# An antibody Fv against molybdopterin converting factor subunit 1

A loop phenylalanine was the landmark of this site on molybdopterin converting factor subunit 1 from Pseudomonadota. The site also took in neighbouring strands and an arginine-bearing C-terminal tail.

Target: MARILYFSTLVDKVGCSSEEVALPESVTDVRALLAWLRARGGNWENALREDAVRVTVNRQFAEAGTAVNDKMEIAIVPARPG

Starting Fv: VH: QVQLVQSGAEVKKPGSSVKVSCKASGGSISNSIISWVRQAPGQGLEWMGWIHPKDGLKNYAQKFQGRVIITADESSNTAYMELNSLKSEDTAVYYCAKSLKEVDDFYGQYFYVVLAIWGQGTMVTVSS VL: DIVLTQTPLSLPVSLGDQASISCRSSQSLVDSNGNTYLHWYLQKPGQSPKLLIYKASNRHSGVPDRFSGSGSGTDFTLKISRVEAEDLGVYFCSQDFDYGRLTFGAGTKLELK

Computed backbone of the complex, before any changes:
């Protein structure tokens, strides 16, 4: 199970601060993870756009191509507007 | 006053690794952002990455992803930078630096990586 | 990454001159709360860099008041009202806007004519 943490304004937008999930086999990197979460629809779709967030994987800031798996801690924070 | 003292100069062969230490005195590094910046001879400053020792949060420059490992040991008040697969282009002075302000709640607040205190630098020479 | 372009790259001066150094960013360095993520460093020959100005306009402790920083958005300026010999060296701007991912300008060498 991967652990996903949501911070700051994302908590209000997505309605939770953390979850544990089994990642589908198709979700192998940060880009795919965000797309999978956005597929939930509603507030998830806009809140988790690639340009709206930054992601850490096991406490390291990650890129869209950074690998993810079910043993990792993943944190999602809002991008700074700018 | 906080001071950062780095390990001594090193001469390395291509393909090897180097690990530079950065020991703080006069204050704890635990809630500080400790950054690593290098400067090749006659060149500008190049950020490599940083660590927040208390929570282990890291950020690396894309150029160094996969080659750099930044760590910290709170008990010895020391940060480390390891650079692997050395090339002649890695010949540089390597600096550690400490942030101006401490960061307690990293994800819940704005923070700045303002490099207020710098180590003396460590010359790493990579030659065959 | 955010690119910082410094001009000029070399700035010859006489002692007592006013000096002005520009740093332009490829994107705004001001967040929605008005926080500014642009800082200035001086590296004197043979020394480690030292912090001069943080958050565009705040002088670090011990920095003389002849140094001033200004600017907003993408355009920033460092001014020295009366250059002294101890001010010679290379000036770098730096930004940390995107969760502390630092970049530096190429540097401006302040040197005697």
């Amino acid at each position: 199970m991967a652990r996903i943490l949501y911070f700051s304004t994302l908590v209000d937008k997505v309605g939770c601060s953390s979850e544990e999930v089994a990642l589908p086999e198709s979700v192998t990197d940060v880009r795919a993870l965000l797309a999978w979460l956005r597929a939930r629809g509603g507030n998830w779709e806009n809140a988790l756009r690639e340009d709206a967030v930054r992601v850490t994987v096991n406490r390291q800031f990650a890129e869209a191509g950074t690998a993810v798996n079910d043993k990792m801690e993943i944190a999602i924070v809002p991008a700074r507007p700018g | 006053q906080v001071q950062l003292v780095q390990s001594g100069a090193e001469v390395k062969k291509p393909g090897s690794s180097v690990k530079v230490s950065c020991k703080a005195s006069g204050g704890s590094i635990s809630n500080s952002i400790i950054s690593w910046v290098r400067q090749a001879p006659g060149q500008g400053l190049e950020w490599m990455g940083w660590i927040h020792p208390k929570d282990g949060l890291k950020n690396y420059a894309q150029k160094f992803q996969g080659r750099v490992i930044i760590t910290a040991d709170e008990s010895s008040n020391t940060a480390y930078m390891e650079l692997n697969s050395l090339k002649s282009e890695d010949t540089a002075v390597y600096y550690c630096a400490k942030s101006l302000k401490e960061v307690d709640d990293f994800y819940g607040q704005y923070f700045y990586v303002v490099l207020a205190i710098w180590g003396q630098g460590t010359m790493v020479t990579v030659s065959s | 990454d955010i690119v910082l372009t410094q001009t000029p790259l070399s700035l010859p001066v006489s002692l007592g001159d006013q000096a002005s150094i520009s740093c332009r960013s490829s994107q705004s360095l001001v967040d929605s709360n008005g926080n500014t993520y642009l800082h200035w460093y001086l590296q004197k020959p043979g020394q480690s860099p030292k912090l001069l100005i943080y958050k565009a306009s705040n002088r670090h402790s011990g920095v003389p008041d002849r140094f001033s920083g200004s600017g907003s958005g993408t355009d920033f300026t460092l001014k020295i009202s009366r250059v002294e010999a101890e001010d010679l060296g290379v000036y770098f701007c730096s930004q940390d806007f995107d969760y502390g991912r630092l970049t530096f300008g190429a540097g401006t060498k302040l040197e005697l004519k």

Every structure and binding effect here came from computation, not experiment. Numbering is sequential along each chain. Binder residues carry VH or VL, and residues without a prefix belong to the target.

Initially, CDR-H2 ran alongside R59 and that phenylalanine, F61, while CDR-H3 reached F7 and V77, and CDR-L3 met R54 and the tail. Each mutant was compared with its parent, the best design up to that point.

## VH G56A with VL S32E/Y99E

VH G56 grazed R59, and VL S32 grazed P81. VL Y99 packed against R54, F61, V77 and A79 and hydrogen-bonded to the P78 backbone. With these mutations, predicted binding went down, and the parent stayed.

VH A56 still only brushed R59, and VL E32 reached P81 and G82. VL E99 contacted R54 and R80 but lost F61, V77, A79 and the P78 bond. Glutamate probably replaced the ring poorly on this largely nonpolar patch, although the three mutations were not separated.

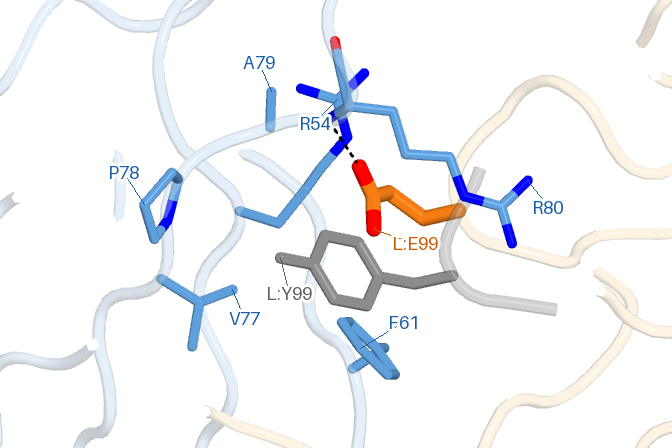
VL Y99E near R54, F61, V77 and R80, with the old side chain gray, the new one orange and target residues blue. The close-ups each come from a single predicted structure, whose polar contacts are dashed; the text goes by what most predictions agree on, which may be fewer bonds.

## VH K58T

VH K58 made backbone-to-backbone hydrogen bonds with R59 and F61. Given threonine here, the binder was predicted to bind better, and this mutant became the parent.

The same bonds remained, so the contacts did not explain the gain. Threonine may have steadied an extended backbone, or removed an unhelpful positive charge near R59.

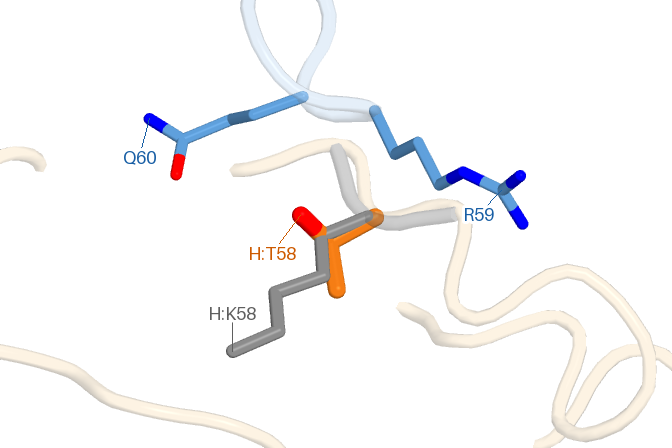
VH K58T beside target R59 and Q60.

## VH L57S/Y107F

VH L57 lay against T56, R59 and F61, and VH Y107 against F7, A75 and V77. The pair left the predicted hold on the target far looser and was dropped.

No reliable pose emerged. Serine removed most of a hydrophobic side chain and phenylalanine removed a hydroxyl; either loss could have mattered.

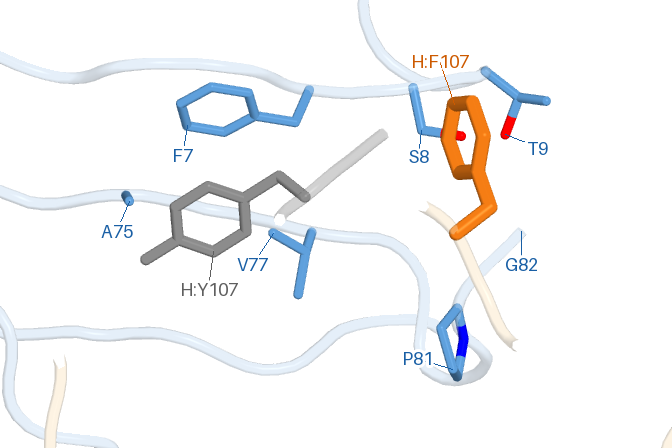
VH Y107F near F7, A75 and V77, with the mutant laid onto the parent's pose.

## VH N59G with VL D31N/S32Y

VH N59 packed against F61, VL D31 brushed R80, and VL S32 had no lasting contact. The modelled interaction suffered badly, and the parent was retained.

The complex could not be placed with confidence. Glycine may have uncovered F61 and loosened CDR-H2, but the lost charge and added bulk in CDR-L1 were also possible causes.

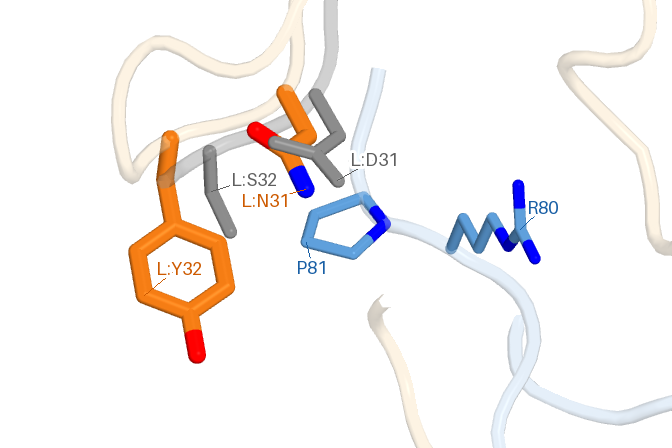
VL D31N/S32Y near target R80 and P81.

## VL V30D/D98Y/Y99I

VL V30 made no steady contact, and VL D98 formed a salt bridge with R54. VL Y99 bonded to the P78 backbone and touched R54, F61, V77, A79 and P81. This mutant was expected to bind far less avidly than the parent and was discarded.

Its pose was uncertain. Removing the acid and the aromatic ring together plausibly stripped R54 of its partners, though neither loss was isolated.

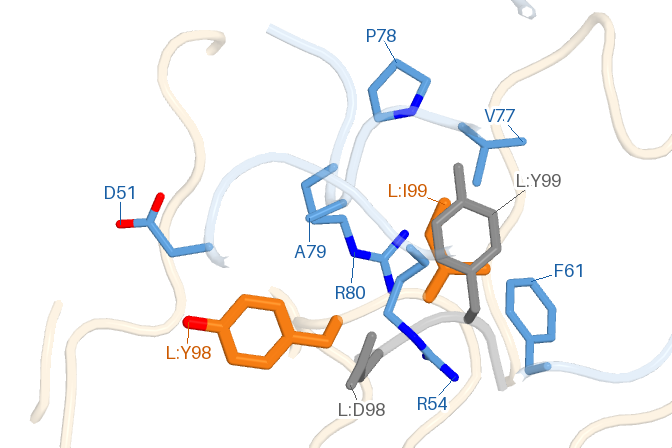
VL D98Y/Y99I near target R54, F61, V77 and P78.

## VH H52F/L57I/G108E

VH L57 touched T56, R59 and F61, whereas VH H52 and VH G108 had no steady contacts. Predicted binding went up, and all three mutations were carried forward.

VH F52 stayed off the target, and VH I57 packed against F61 alone. VH E108 lay against F7 and hydrogen-bonded to the S8 backbone, while VH Y107 picked up packing and a hydrogen bond with T56. Better anchoring of CDR-H3 was a plausible reason, but no single mutation could be credited.

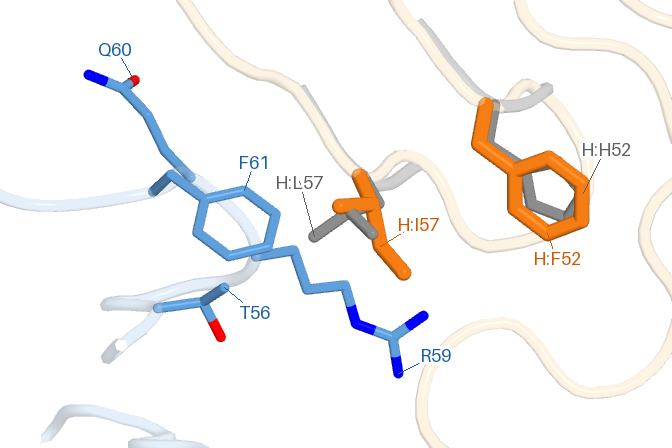
VH H52F/L57I near target T56, R59 and F61.

## VL Y99P

VL Y99 rested on R54, F61, V77 and A79 and bonded to the P78 backbone. With proline here, the binder was predicted to bind far worse, so tyrosine stayed.

VL P99 touched only R80. New bonds elsewhere, including a salt bridge from VL R101 to E63, did not compensate. The site probably needed tyrosine's reach and broad ring, which glutamate and isoleucine had also lacked, and proline may additionally have distorted the loop.

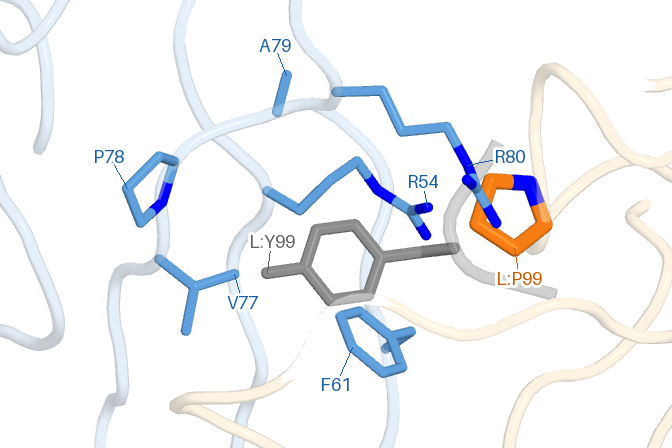
VL Y99P near target R54, F61, V77 and R80.

## VH I57L/Y107F/E108F

VH I57 touched F61. VH Y107 packed against F7, T56, A75 and V77 and bonded to T56, while VH E108 touched F7 and bonded to the S8 backbone. These mutations loosened the computed hold and were not kept.

VH L57 regained T56 and R59. VH F107 retained only F7 and V77, and VH F108 only F7. Phenylalanine side chains could not supply the hydrogen bonds to T56 and S8, which likely contributed to the decline.

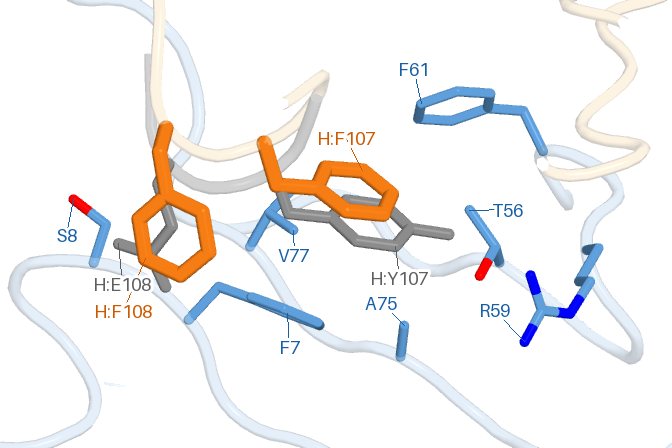
VH Y107F/E108F near target F7, S8, T56 and V77.

## VH Y110H

VH Y110 packed against P81. The predicted interaction was essentially unaffected by histidine, and the parent remained.

VH H110 merely grazed R80. VL D31 gained contact with P81, and VL Y99 lost A79. The tail may have been adaptable enough to exchange partners at little cost.

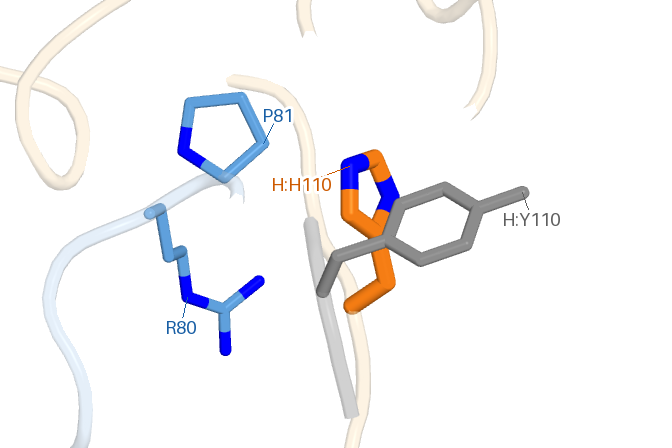
VH Y110H beside target R80 and P81.

## VH I57T

VH I57 sat against F61. The threonine mutant was expected to bind much less avidly than the parent and was set aside.

VH T57 still touched F61, and some contacts shifted at the tail. Since both residues are beta-branched, branching alone was evidently insufficient. A smaller, more polar side chain probably covered the ring less well, consistent with the earlier serine mutant.

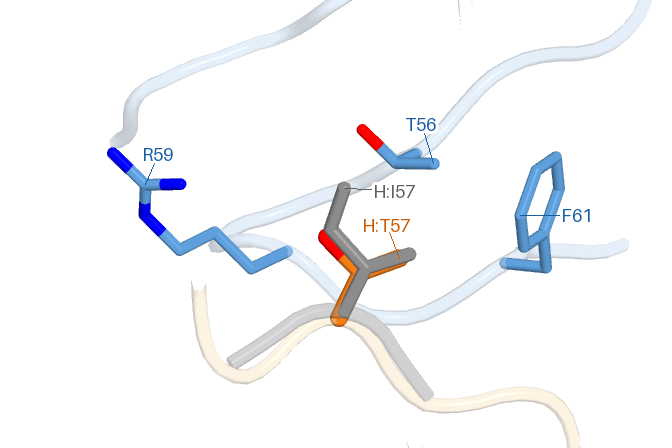
VH I57T near target T56, R59 and F61.

## VH T58P

VH T58 paired its backbone with those of R59 and F61. With proline, predicted binding fell steeply, and threonine was retained.

No dependable pose was found. Proline lacks an amide hydrogen and restricts backbone geometry, so it probably broke the strand-like pairing.

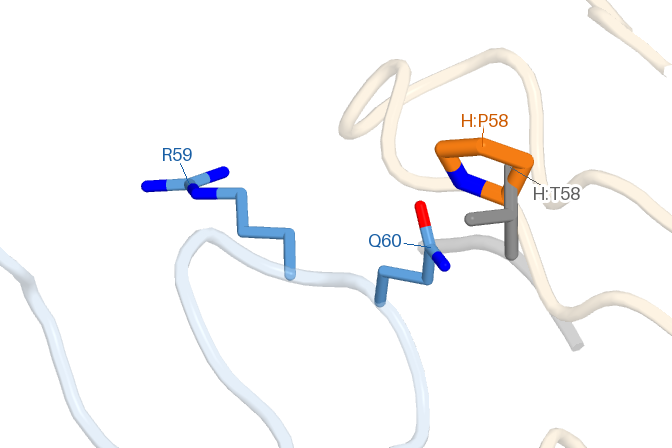
VH T58P near R59 and Q60, with the mutant laid onto the parent's pose.

## VH I57L/T58G/K101Q

VH I57 touched F61, VH T58 provided the backbone pairing, and VH K101 had no persistent contact. Given these mutations, the binder was predicted to bind worse, and the parent stood.

VH G58 preserved the pairing, VH L57 touched T56, R59 and F61, and VH Q101 stayed clear. Glycine's flexibility may have made the pairing costlier. However, VH I57L had also appeared in an earlier weaker mutant and could have shared the blame.

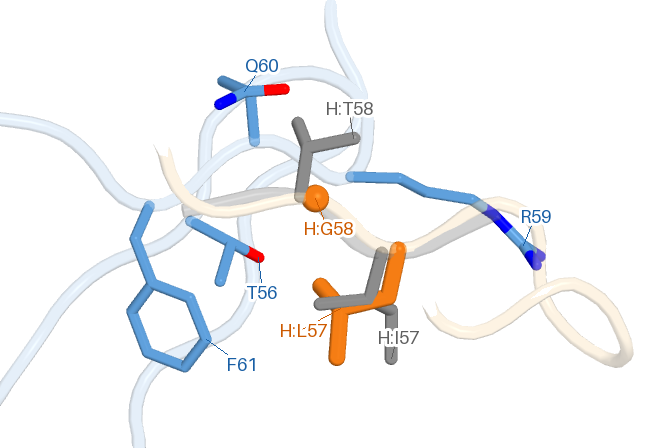
VH I57L/T58G beside target T56, R59, Q60 and F61.

## VH N59S/F106Y

VH N59 and VH F106 both packed against F61. The two mutations left the modelled hold much looser and were rejected.

VH S59 still touched F61, but VH Y106 hardly did. VH Q109 gained contacts with P78 and A79, while VH E108 lost its S8 bond. The shorter serine or the added tyrosine hydroxyl may have disturbed the fit around F61; their effects could not be separated.

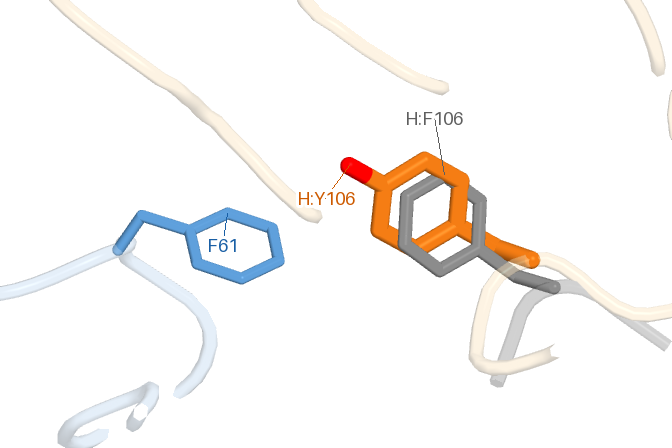
VH F106Y beside target F61.

## VH F106I with VL D31F

VH F106 lay against F61, and VL D31 against R80. The predicted interaction benefited, and this mutant became the parent.

VH I106 only skimmed F61 and R80, so close packing from this position was apparently dispensable. VL F31 packed against P81, VH Y107 and VH Y110 engaged R80, and VH I57 reached R59. Aromatic rings pack well on proline, which might explain the gain, but neither mutation was tried alone.

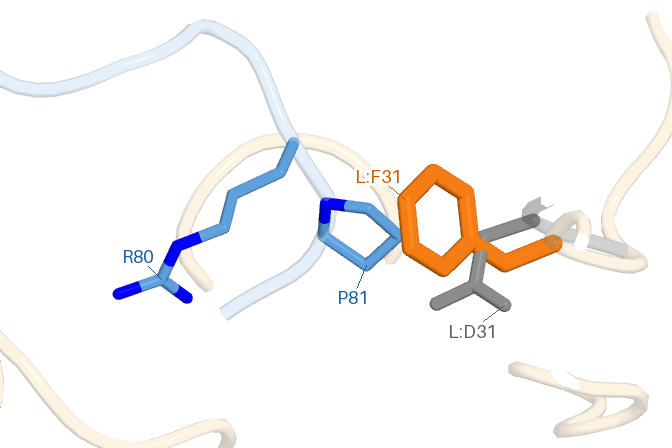
VL D31F beside target R80 and P81.

## VL F97K

VL F97 packed against P81. The lysine mutant was expected to bind far less avidly than the parent and was not adopted.

VL K97 still touched P81, and VL R101 gained a salt bridge with E63, so the contacts gave no clear explanation. Lysine was probably a poorer surface for proline, and its charge may have been unwelcome near R80.

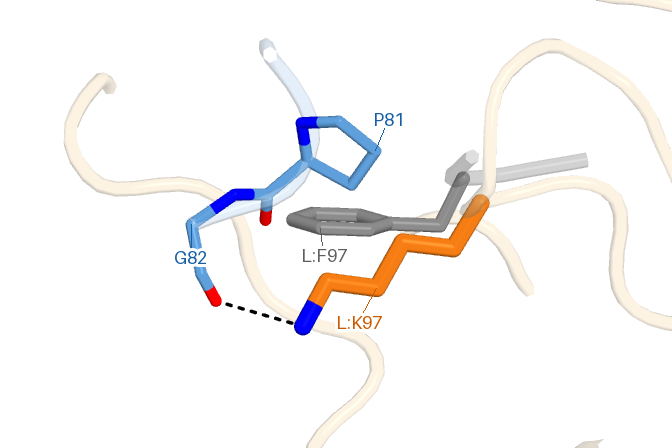
VL F97K beside target P81 and G82.

## What this target wanted

The best design combined VH H52F/L57I/K58T/F106I/G108E with VL D31F. It had a confidently modelled interface and was predicted to bind far better than the starting Fv.

Final Fv: VH: QVQLVQSGAEVKKPGSSVKVSCKASGGSISNSIISWVRQAPGQGLEWMGWIFPKDGITNYAQKFQGRVIITADESSNTAYMELNSLKSEDTAVYYCAKSLKEVDDIYEQYFYVVLAIWGQGTMVTVSS VL: DIVLTQTPLSLPVSLGDQASISCRSSQSLVFSNGNTYLHWYLQKPGQSPKLLIYKASNRHSGVPDRFSGSGSGTDFTLKISRVEAEDLGVYFCSQDFDYGRLTFGAGTKLELK

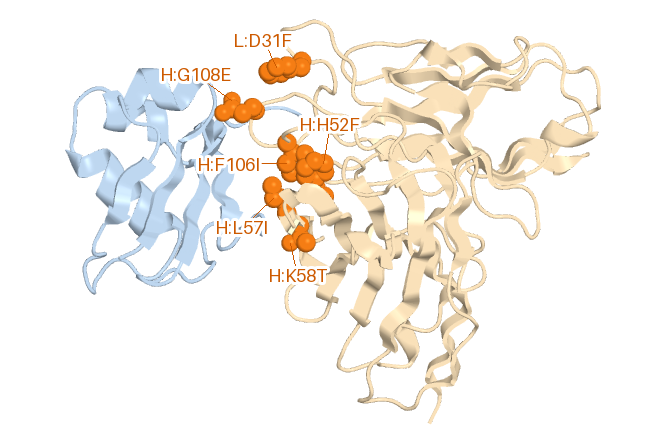
The whole final complex, with the target pale blue, the binder pale orange and side chains that differ from the start as orange spheres.

Around F61, the predictions favored hydrophobic isoleucine at VH 57, alongside VH W50 and VH N59. They favored threonine at VH 58, whose backbone paired with R59 and F61. They also favored tyrosine at VL 99, spanning R54, F61 and V77, with VL D98 supplying an acid for R54.

Near F7, the preferred designs combined packing with hydrogen bonds, from VH Y107 to T56 and VH E108 to S8, although this evidence came from grouped mutations. At the tail, the predictions favored aromatic VL F97 against P81, joined by VL F31, while VH 110 tolerated histidine.

The clearest things to avoid were proline at VH 58 or VL 99, a small polar residue at VH 57, and lysine at VL 97. Mutants that shrank VH N59 also fared poorly, though always alongside other changes.